Residue swaps in a minibinder against leucine carboxyl methyltransferase 1

The starting design was a 66-residue minibinder that laid three strands against leucine carboxyl methyltransferase 1 from Dictyostelia. All structures and outcomes described here are model predictions, and none has been checked by experiment.

Target sequence: MSFSIPPLSSIGSHNNNKNNNNNNNNNSNNNNSHAPRTSIKKSHKESIIGTNDDAASCKLSAVNVGYYSDPFVKYFVKHPIRRQPLINRGFFSRVECIEQLVSQFFTQYKDINKKQIISLGCGFDTYYFRLMNNKDIKKDFIYFEVDYDQVISNKIKIIQNHKELQSMIDQEWDSKYDTNEKLASMVNHQRVSSKSYRLGSIDLTNLETFKIFDELEIDYNVPTLFLSECVLVYIPTKCGNDVIQWASNKFSESCFITYEQIKPNDEFGRMMIKNIEMKGCPLLSIESFPEIDDQRKRYNNLGWNKTEILDMRHVYSDFINKNRIKETEKLEIFDEFEEWDLIQGHYVYVFAMKSNSPSILDSYYFENSKNK

Starting binder: MKKLTEKERIIKASAIKLSKDLGLKIKASDVVQVSPFKLKGKERVFVAFYDPDGDERIKFLDLSDL

Folding the sequences together gives this model.
């Protein structure tokens, strides 16, 4: 998923954008404004798929500057380029936020030796590999990644071409859950079905395609964490609601973490939407949940017991570890303070939680990171 | 003399302003996007450009300075 401001190479003056020419084949806002949409047009899908290369490039830039460690993202980048400090700090903030929220999930369920993480619209994300590479993480989780068929096929090709990625799959996986050795033998061009890593194709606008999770042998009875970064805002409102509702209906002990744009109706937000739309990636559902309170109501109304939300400005200032921030602020000159505040104020992380245990719900924190 | 569109005028003026503000040589051809917007009653411009090292940069400028 792209960072909050598309990289210059992907937004160029849109008079130079070759992908926009292909995507301008009558896939304009007019098509999106006629009726509630239950599916994504082919040109919109192709534009979303193209954002995976941009996101990987931005992550590699942040890694190479020193914001965080990821020895795997380089295999997903064709043409490395250093990105601006706003992008580097933004991806640092996203990575730190995700890691801290996932750490809380692991802590709450530390006594349950089987957990699941489900990445919706995974793109070329490398978090599974980073988790497997971290010797301080107990390997008692199964990591699911789903996206459009072409994304999954391309990701598998990249994995198949790099022994460094292959060697991380199932490394030090918890043998207490290694009773189904059949899963370790399955990799093909469309699917991965190893012990701890499960990849498959999905159309998030069509719940019938969610049978892929059964084919990947998901367990509906274990604690499960969903990741959705820059995904649900790109699909029709009803389709996104169906995904959120499906997750809460199917998994009684679960978290749902969403990263996406917000505030379409202020002056900057209108400009932001226009810029993203010109790249062929209209934000189909942003108008349905324009403010933080609307996003909170969305999740609460769709079966989640507790929903906490921060915009990315407050993620950086209030949630992320201060020592990590101090270390990263030494890495490069950063003088884009007004740009940072305004841009990051138009992106949120949503942390939605469901549990039959009030003590588990009370132990999670996000909005109030000081003493719970 | 060829008349510039408002967008073309903003691009050229932004390159001049950025060059002065940053102490760099920013050409109009280095500016890849300008997007006007309002902030606290002032007319601003989101400007995306490449610096002389080829690095992407974003700055907000006041339209009144252009």
């Amino acid at each position: 998923m792209s960072f909050s401001i598309p990289p210059l190479s992907s937004i160029g003056s849109h008079n130079n954008n070759k992908n926009n020419n292909n995507n301008n084949n009558n896939n304009s806002n007019n098509n999106n404004s006629h009726a509630p949409r239950t599916s994504i047009k082919k040109s919109h899908k192709e534009s979303i798929i193209g954002t995976n290369d941009d996101a990987a490039s931005c992550k590699l830039s942040a890694v190479n500057v020193g914001y965080y460690s990821d020895p795997f993202v380089k295999y997903f980048v064709k043409h490395p380029i250093r990105r601006q400090p706003l992008i580097n700090r933004g991806f640092f903030s996203r990575v730190e936020c995700i890691e801290q929220l996932v750490s809380q999930f692991f802590t709450q369920y530390k006594d349950i030796n089987k957990k699941q993480i489900i990445s919706l619209g995974c793109g070329f994300d490398t978090y599974y590999f980073r988790l497997m590479n971290n010797k301080d993480i107990k390997k008692d989780f199964i990591y699911f990644e789903v996206d459009y068929d072409q994304v999954i096929s391309n990701k598998i090709k990249i994995i198949q071409n790099h022994k460094e990625l292959q060697s991380m799959i199932d490394q030090e996986w918890d043998s207490k859950y290694d009773t189904n050795e059949k899963l370790a033998s399955m990799v093909n061009h469309q699917r991965v079905s190893s012990k701890s890593y499960r990849l498959g194709s999905i159309d998030l606008t069509n719940l019938e395609t969610f049978k892929i999770f059964d084919e990947l042998e998901i367990d509906y009875n274990v604690p499960t964490l969903f990741l959705s970064e820059c995904v649900l805002v790109y699909i029709p409102t009803k389709c996104g609601n169906d995904v959120i509702q499906w997750a809460s209906n199917k998994f009684s002990e679960s978290c749902f973490i969403t990263y996406e744009q917000i505030k379409p109706n202020d002056e900057f937000g209108r400009m932001m939407i226009k810029n993203i739309e010109m790249k062929g990636c209209p934000l189909l559902s942003i108008e349905s949940f324009p403010e933080i309170d609307d996003q909170r109501k969305r999740y609460n109304n769709l079966g989640w017991n507790k929903t906490e939300i921060l915009d990315m400005r407050h993620v950086y200032s209030d949630f992320i570890n201060k020592n990590r921030i101090k270390e990263t602020e030494k890495l490069e000159i950063f003088d884009e303070f007004e740009e940072w505040d305004l841009i990051q104020g138009h992106y949120v992380y949503v942390f939605a939680m469901k549990s039959n245990s009030p003590s588990i719900l009370d132990s999670y924190y996000f909005e109030n990171s000081k003493n719970k | 003399m060829k008349k510039l569109t408002e967008k073309e005028r903003i691009i050229k003026a932004s390159a001049i302003k950025l060059s002065k503000d940053l102490g760099l040589k920013i050409k109009a051809s280095d500016v890849v996007q300008v997007s006007p917007f309002k902030l606290k009653g002032k007319e601003r411009v989101f400007v995306a450009f490449y610096d002389p090292d080829g690095d992407e940069r974003i700055k907000f400028l006041d339209l009144s300075d252009l």

On the binder's first strand, Q33 and S35 hydrogen-bonded to target N275, while F37 rested on target F268, M271 and L342. The second strand placed F46 against target M271 and paired R44 with target E338. The third ran from the target loop around R83 and Q84 to the acidic stretch from D335 to E339. Each trial made its swaps in the current lead, the best design up to that point, and was compared with it.

Trial 1 combined R44K/E56F. Binder R44 had formed a salt bridge with target E338, and E56 another with target R83. Predicted binding was essentially unchanged, and the starting design stayed. Lysine kept the bridge to E338, as its positive charge would suggest, while phenylalanine only grazed target R82, R83 and Q84. Binder R57 also lost its bridge to target E336, so those two lost charge pairs seemed dispensable together.

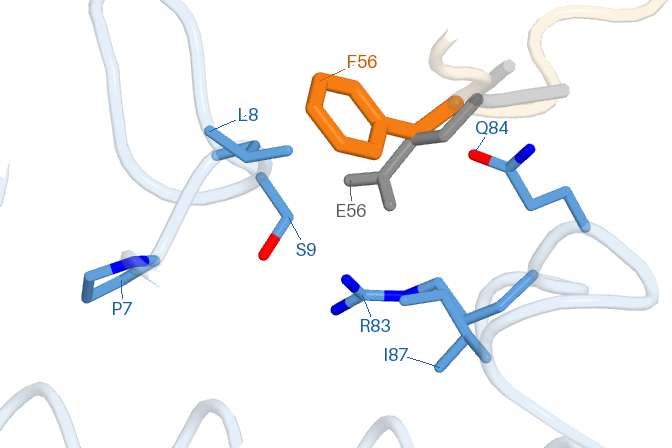
E56F near target R83 and Q84, with the old side chain in gray, the new one in orange and target residues in blue. These views use one predicted model apiece and draw its polar contacts as dashes; the discussion ignores those that don't recur across predictions.

Trial 2 made E6P in the binder's first helix, where the glutamate had no lasting contact with the target. The design scored level with the current lead and was not kept. Proline made no steady contact either, which probably explains the indifference.

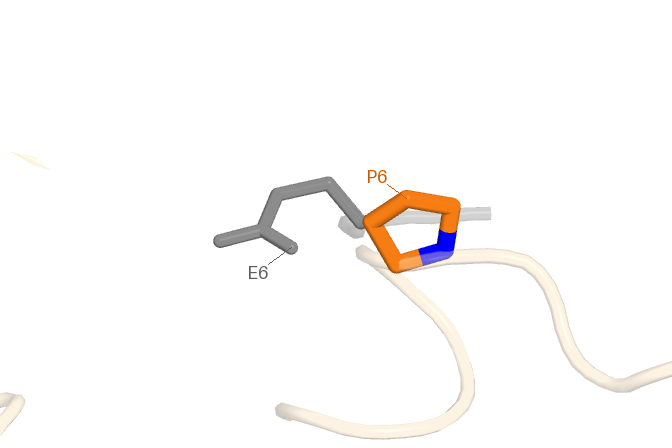
E6P, with no target residue close enough to be drawn.

Trial 3 paired K38N/F60N. Binder K38 had leaned on target E267, and F60 had covered target F268, E338, E339 and L342. The prediction came out about even, leaving the current lead in place. N38 added a backbone hydrogen bond to E267, and N60 hydrogen-bonded to E338 while retaining the position's backbone bond to E339. Binder F46 now reached target F268, E339 and L342, perhaps compensating for the missing ring.

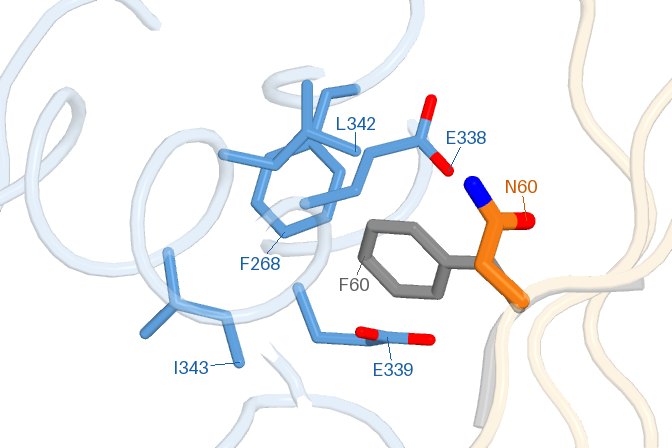
F60N beside target F268, E338, E339 and L342.

Trial 4 introduced R57W on the third strand, replacing an arginine paired with target E336. Predicted binding improved, and this became the current lead. The binder shifted, tryptophan settled against target Q84 and P85, and binder F60 reached target I343. Aromatic rings pack well against proline, and that contact may have been worth more than the salt bridge it replaced.

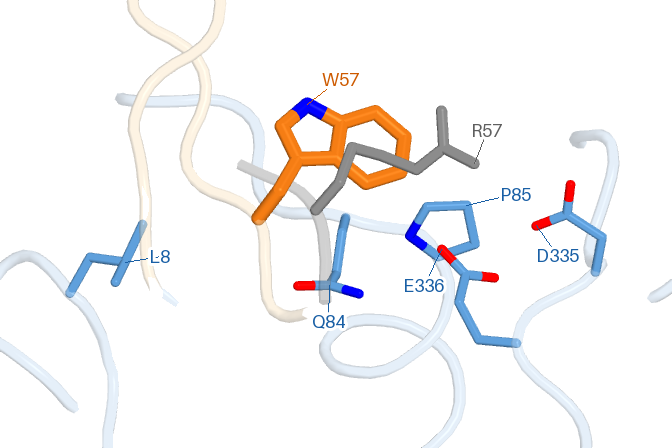
R57W among target Q84, P85, D335 and E336.

Trial 5 made A48Y on the second strand, where alanine had touched target L8. It scored below the current lead and was dropped. Tyrosine lay against target P7 instead, the binder moved, and binder E56 lost a hydrogen bond to the backbone of target S9. The rigid ring may have been too bulky to leave the target's N-terminal segment undisturbed.

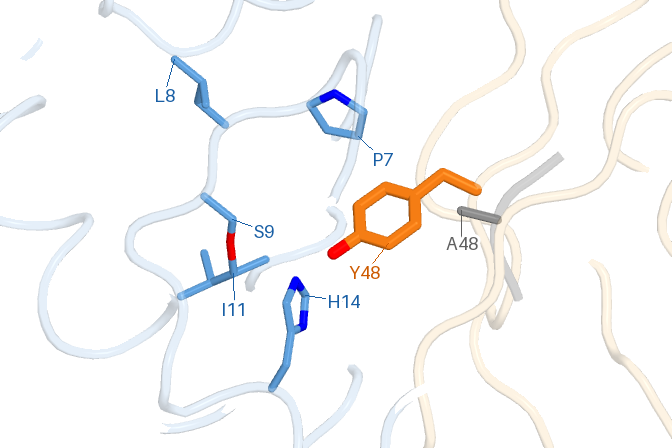
A48Y near target P7, L8, S9 and I11.

Trial 6 tested Y50A, removing a second-strand ring that had only brushed target L8 and I11. The prediction hardly moved, and the swap was left behind. Alanine made no steady contact, although in the shifted complex binder F46 met target I5. The tyrosine had apparently been contributing little.

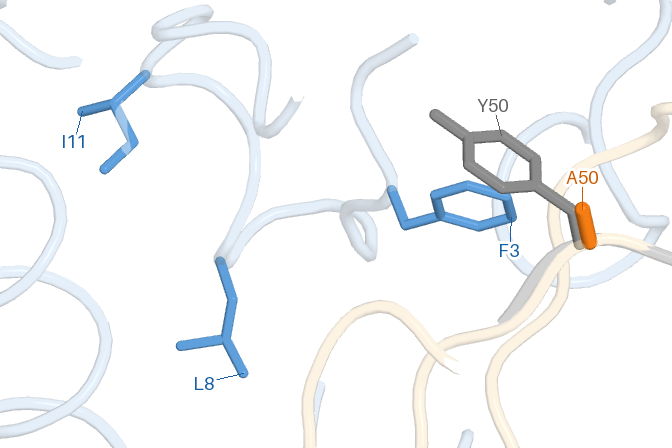
Y50A with target F3, L8 and I11.

Trial 7 made F60I. The binder's phenylalanine now touched target F268, E338, E339, L342 and I343. The variant came out ahead in the prediction and became the current lead. Isoleucine kept only the packing and backbone hydrogen bond with E339, while the binder shifted and its K40 gained a backbone bond to target E267. The shrunken footprint did not explain the gain. One possibility is that isoleucine, a branched residue well suited to strands, supported the backbone better than phenylalanine or the earlier asparagine.

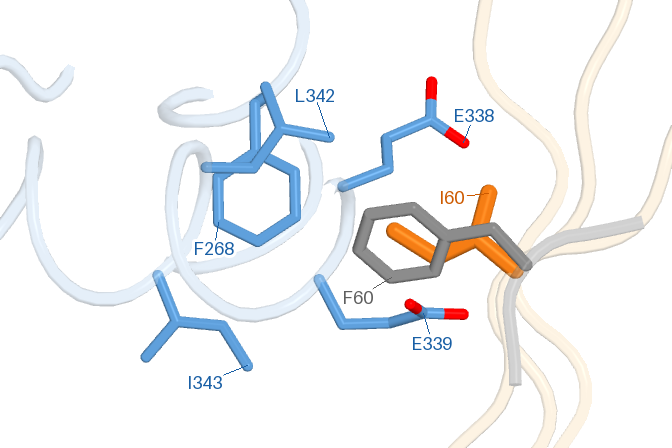
F60I beside target F268, E339, L342 and I343.

Trial 8 joined Y50F/E56P. Binder Y50 had been in faint contact with target L8, while E56 bridged to target R83 but also sat near the like charge of target D54. The pair scored above the current lead and was carried forward. After a shift, F50 rested on target I11 and G12, and P56 on target I11, I81 and R83. Binder V32 and A48 also reached I11. Nonpolar packing and relief of charge repulsion may both have helped, but the two swaps could not be credited separately.

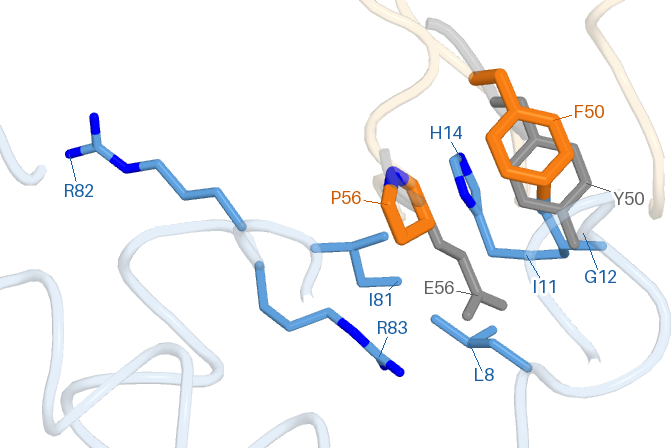
Y50F/E56P among target L8, I11, G12, I81 and R83.

Trial 9 applied E6P to this new lead, whose E6 still stood clear of the target. Predicted binding stayed about the same, and the swap was not adopted. Proline also stayed clear, yet the binder moved and its K59 lost a salt bridge to target D335. Such contacts could evidently disappear with little predicted cost.

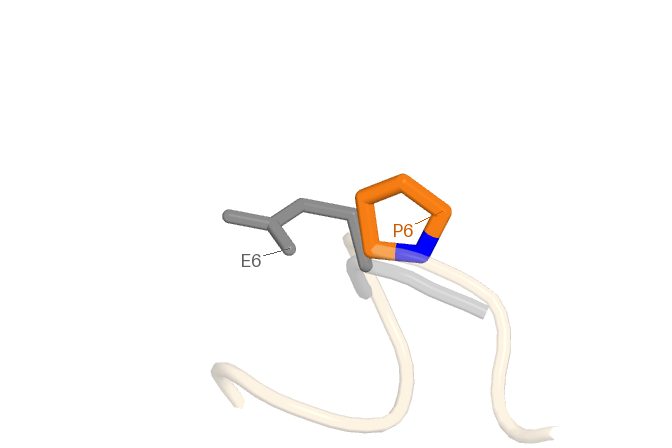
E6P, with no target residue within drawing range.

Trial 10 combined K7E/A48E. Binder K7, in the first helix, had no steady partner, and A48 lay against target I11. The result was a near tie, so the current lead stood. E7 found no partner either, whereas E48 formed a salt bridge with target K279 as the binder shifted. Burying charges costs them their water, which may have offset the new attraction.

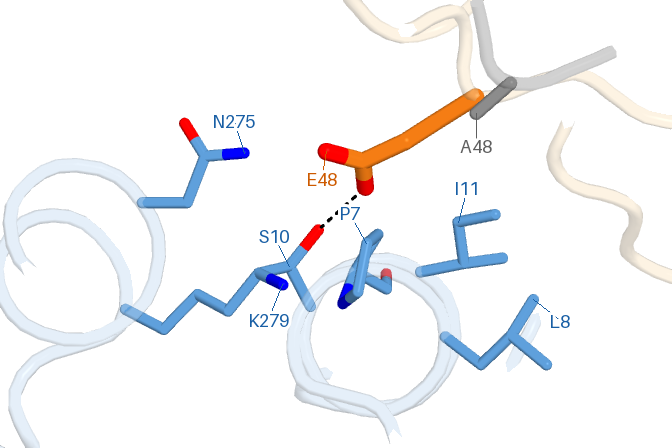
A48E near target L8, I11, N275 and K279.

Trial 11 made Q33K/L39F on the first strand. Binder Q33 had hydrogen-bonded to target N275, and L39 had packed against target L342. This design fell far behind in the prediction and was discarded. Both new residues kept those partners, but the binder shifted, losing its V32 and A48 contacts with target I11 and the K40 backbone bond to target E267. A positive charge near target K279 or extra bulk against L342 could have been responsible.

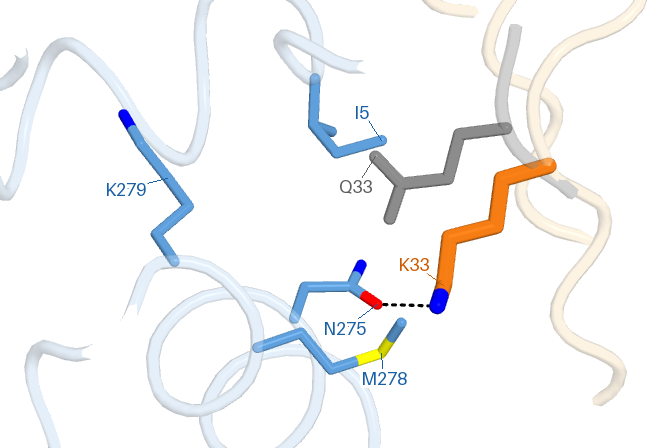
Q33K with target I5, N275, M278 and K279.

Trial 12 paired Q33L/A48E, giving up the binder's Q33 hydrogen bond to target N275 and the A48 contact with target I11. Predicted binding improved, making this the current lead. In the shifted complex, L33 packed against N275, E48 touched target L8 and bridged to target K279, and binder F46 reached target F268. Since A48E had brought no gain alongside K7E, leucine or the combination may have made the difference, though neither swap was tried alone.

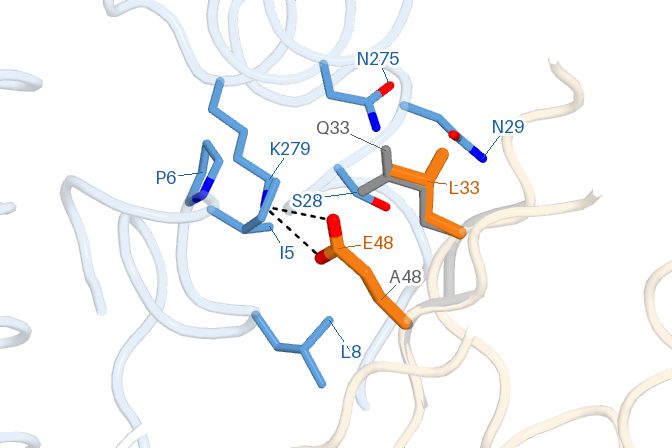
Q33L/A48E near target L8, N275 and K279, with the old binder overlaid on the new pose.

Trial 13 brought together P36W/F50S. Binder P36 had skimmed target M271, and F50 now packed against target L8. The variant scored below the current lead and was set aside. Neither new residue held a contact, and the binder shifted, breaking its E48 bridge to target K279 and its W57 contact with target Q84. Losing the ring at 50 may have mattered more here than in trial 6, but removing proline could also have altered the first strand.

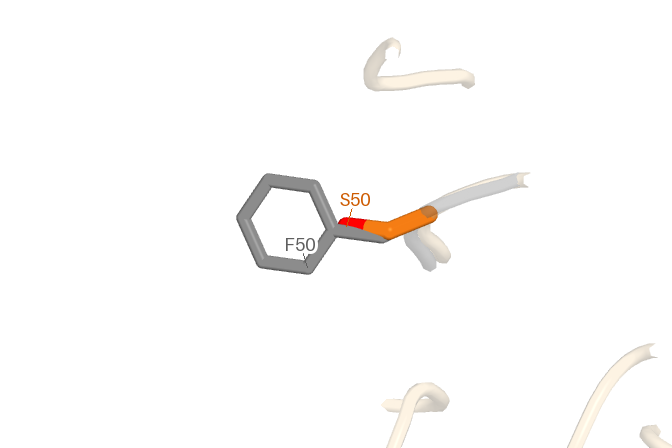
F50S, with the old binder overlaid on the new pose and no target residue near enough to draw.

Trial 14 returned to E6P, with the binder's glutamate still away from the interface. Predicted binding was again unchanged, and the current lead remained. The binder shifted, but proline found no target partner, consistent with a position that had little say in recognition.

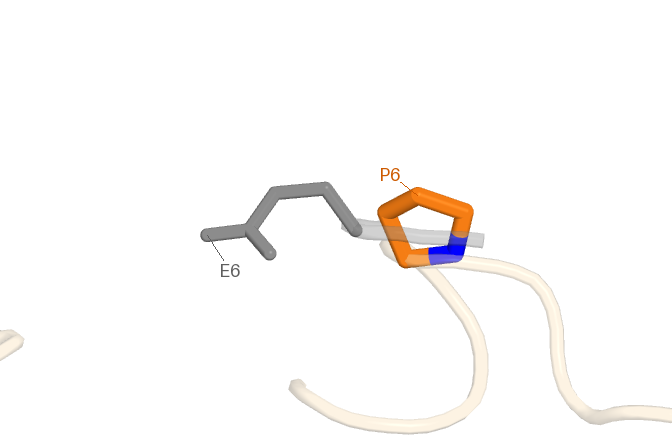
E6P, with no target residue nearby to draw.

Trial 15 made F37V, replacing the first-strand ring that spanned target F268, M271 and L342. Predicted binding was sharply reduced, and the swap was rejected. Valine reached only M271, and the displaced binder lost contacts with target K279, I81 and Q84. Although hydrophobic and well suited to a strand, valine was probably too short to fill this patch. Because it was the only swap, the loss could be traced to position 37.

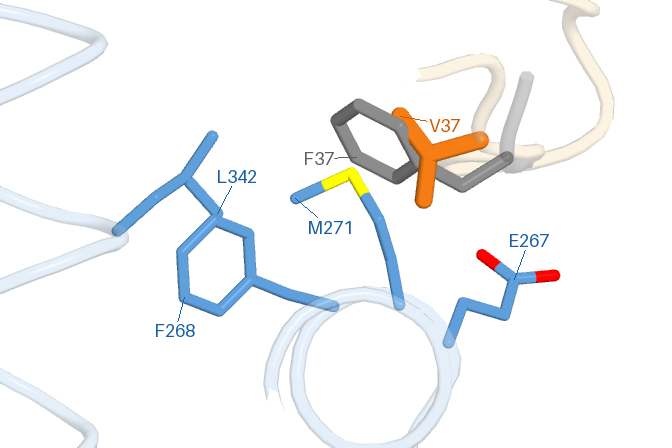
F37V against target E267, F268, M271 and L342.

Trial 16 combined L33F/I58A. Binder L33 had rested on target N275, while I58 touched target I5 and L86 and made a backbone hydrogen bond to target Q84. The pair scored about the same as the current lead and was not retained. F33 barely reached N275, and A58 made a backbone bond to target E336 instead. Binder F46 gained target I343 and P56 gained Q84 as the complex shifted, perhaps balancing the losses.

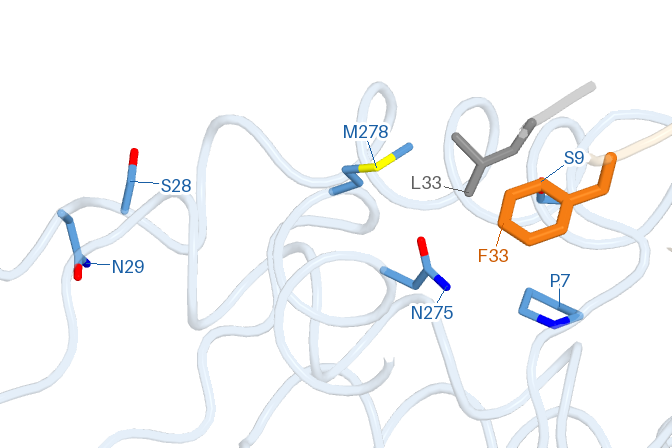
L33F near target P7, S9, N275 and M278.

Trial 17 made K38W/F46A. Binder K38 had packed against target E267, and F46 against target F268 and M271. The design scored far below the current lead and was dropped. The binder shifted, W38 only grazed E267, and A46 kept M271 but lost F268. A hole left in the hydrophobic patch was a plausible cause, although the tryptophan could have shared the blame.

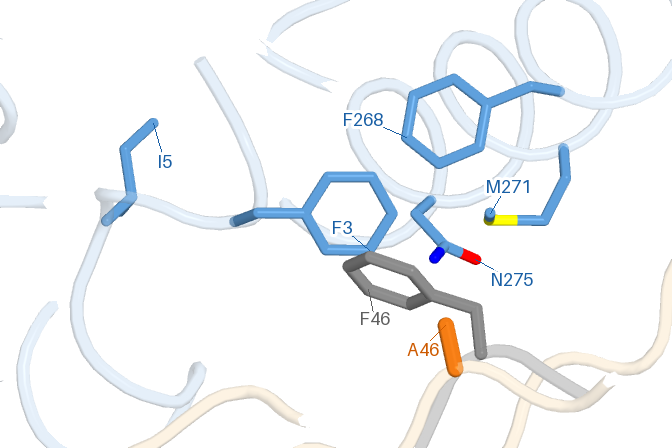
F46A with target F268, M271 and N275.

The best design overall was the one from trial 12, carrying Q33L/A48E/Y50F/E56P/R57W/F60I. It scored far above the starting design, and its interface was predicted with confidence.

Final binder: MKKLTEKERIIKASAIKLSKDLGLKIKASDVVLVSPFKLKGKERVFVEFFDPDGDPWIKILDLSDL

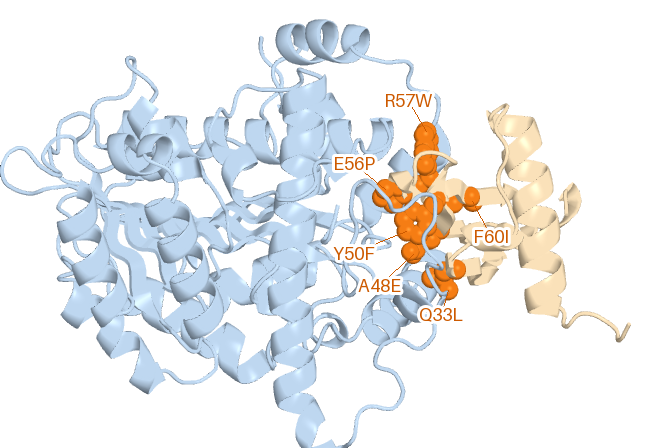
The whole final complex, with the target in pale blue, the binder in pale orange and side chains that differ from the start as orange spheres.

Against this target, the predictions favored a large hydrophobic side chain on the patch formed by F268, M271 and L342. Binder F37 had the clearest evidence for that role, with F46 as its likely partner. On the third strand, they favored tryptophan at 57 against the target's Q84 loop and isoleucine at 60, where the backbone bonded to target E339. Phenylalanine at binder 50 and proline at 56 were favored together near target L8 and I81, as were leucine at 33 and glutamate at 48 against target N275 and K279.

The predictions argued against shrinking binder F37, placing tyrosine at 48, and the combinations Q33K/L39F, P36W/F50S and K38W/F46A. Lysine could stand in for arginine at binder 44 opposite target E338, and the swaps tried at binder 6 and 7 offered nothing. Salt bridges often came and went with little effect, so the predictions favored securing well-fitted nonpolar packing before adding charge pairs.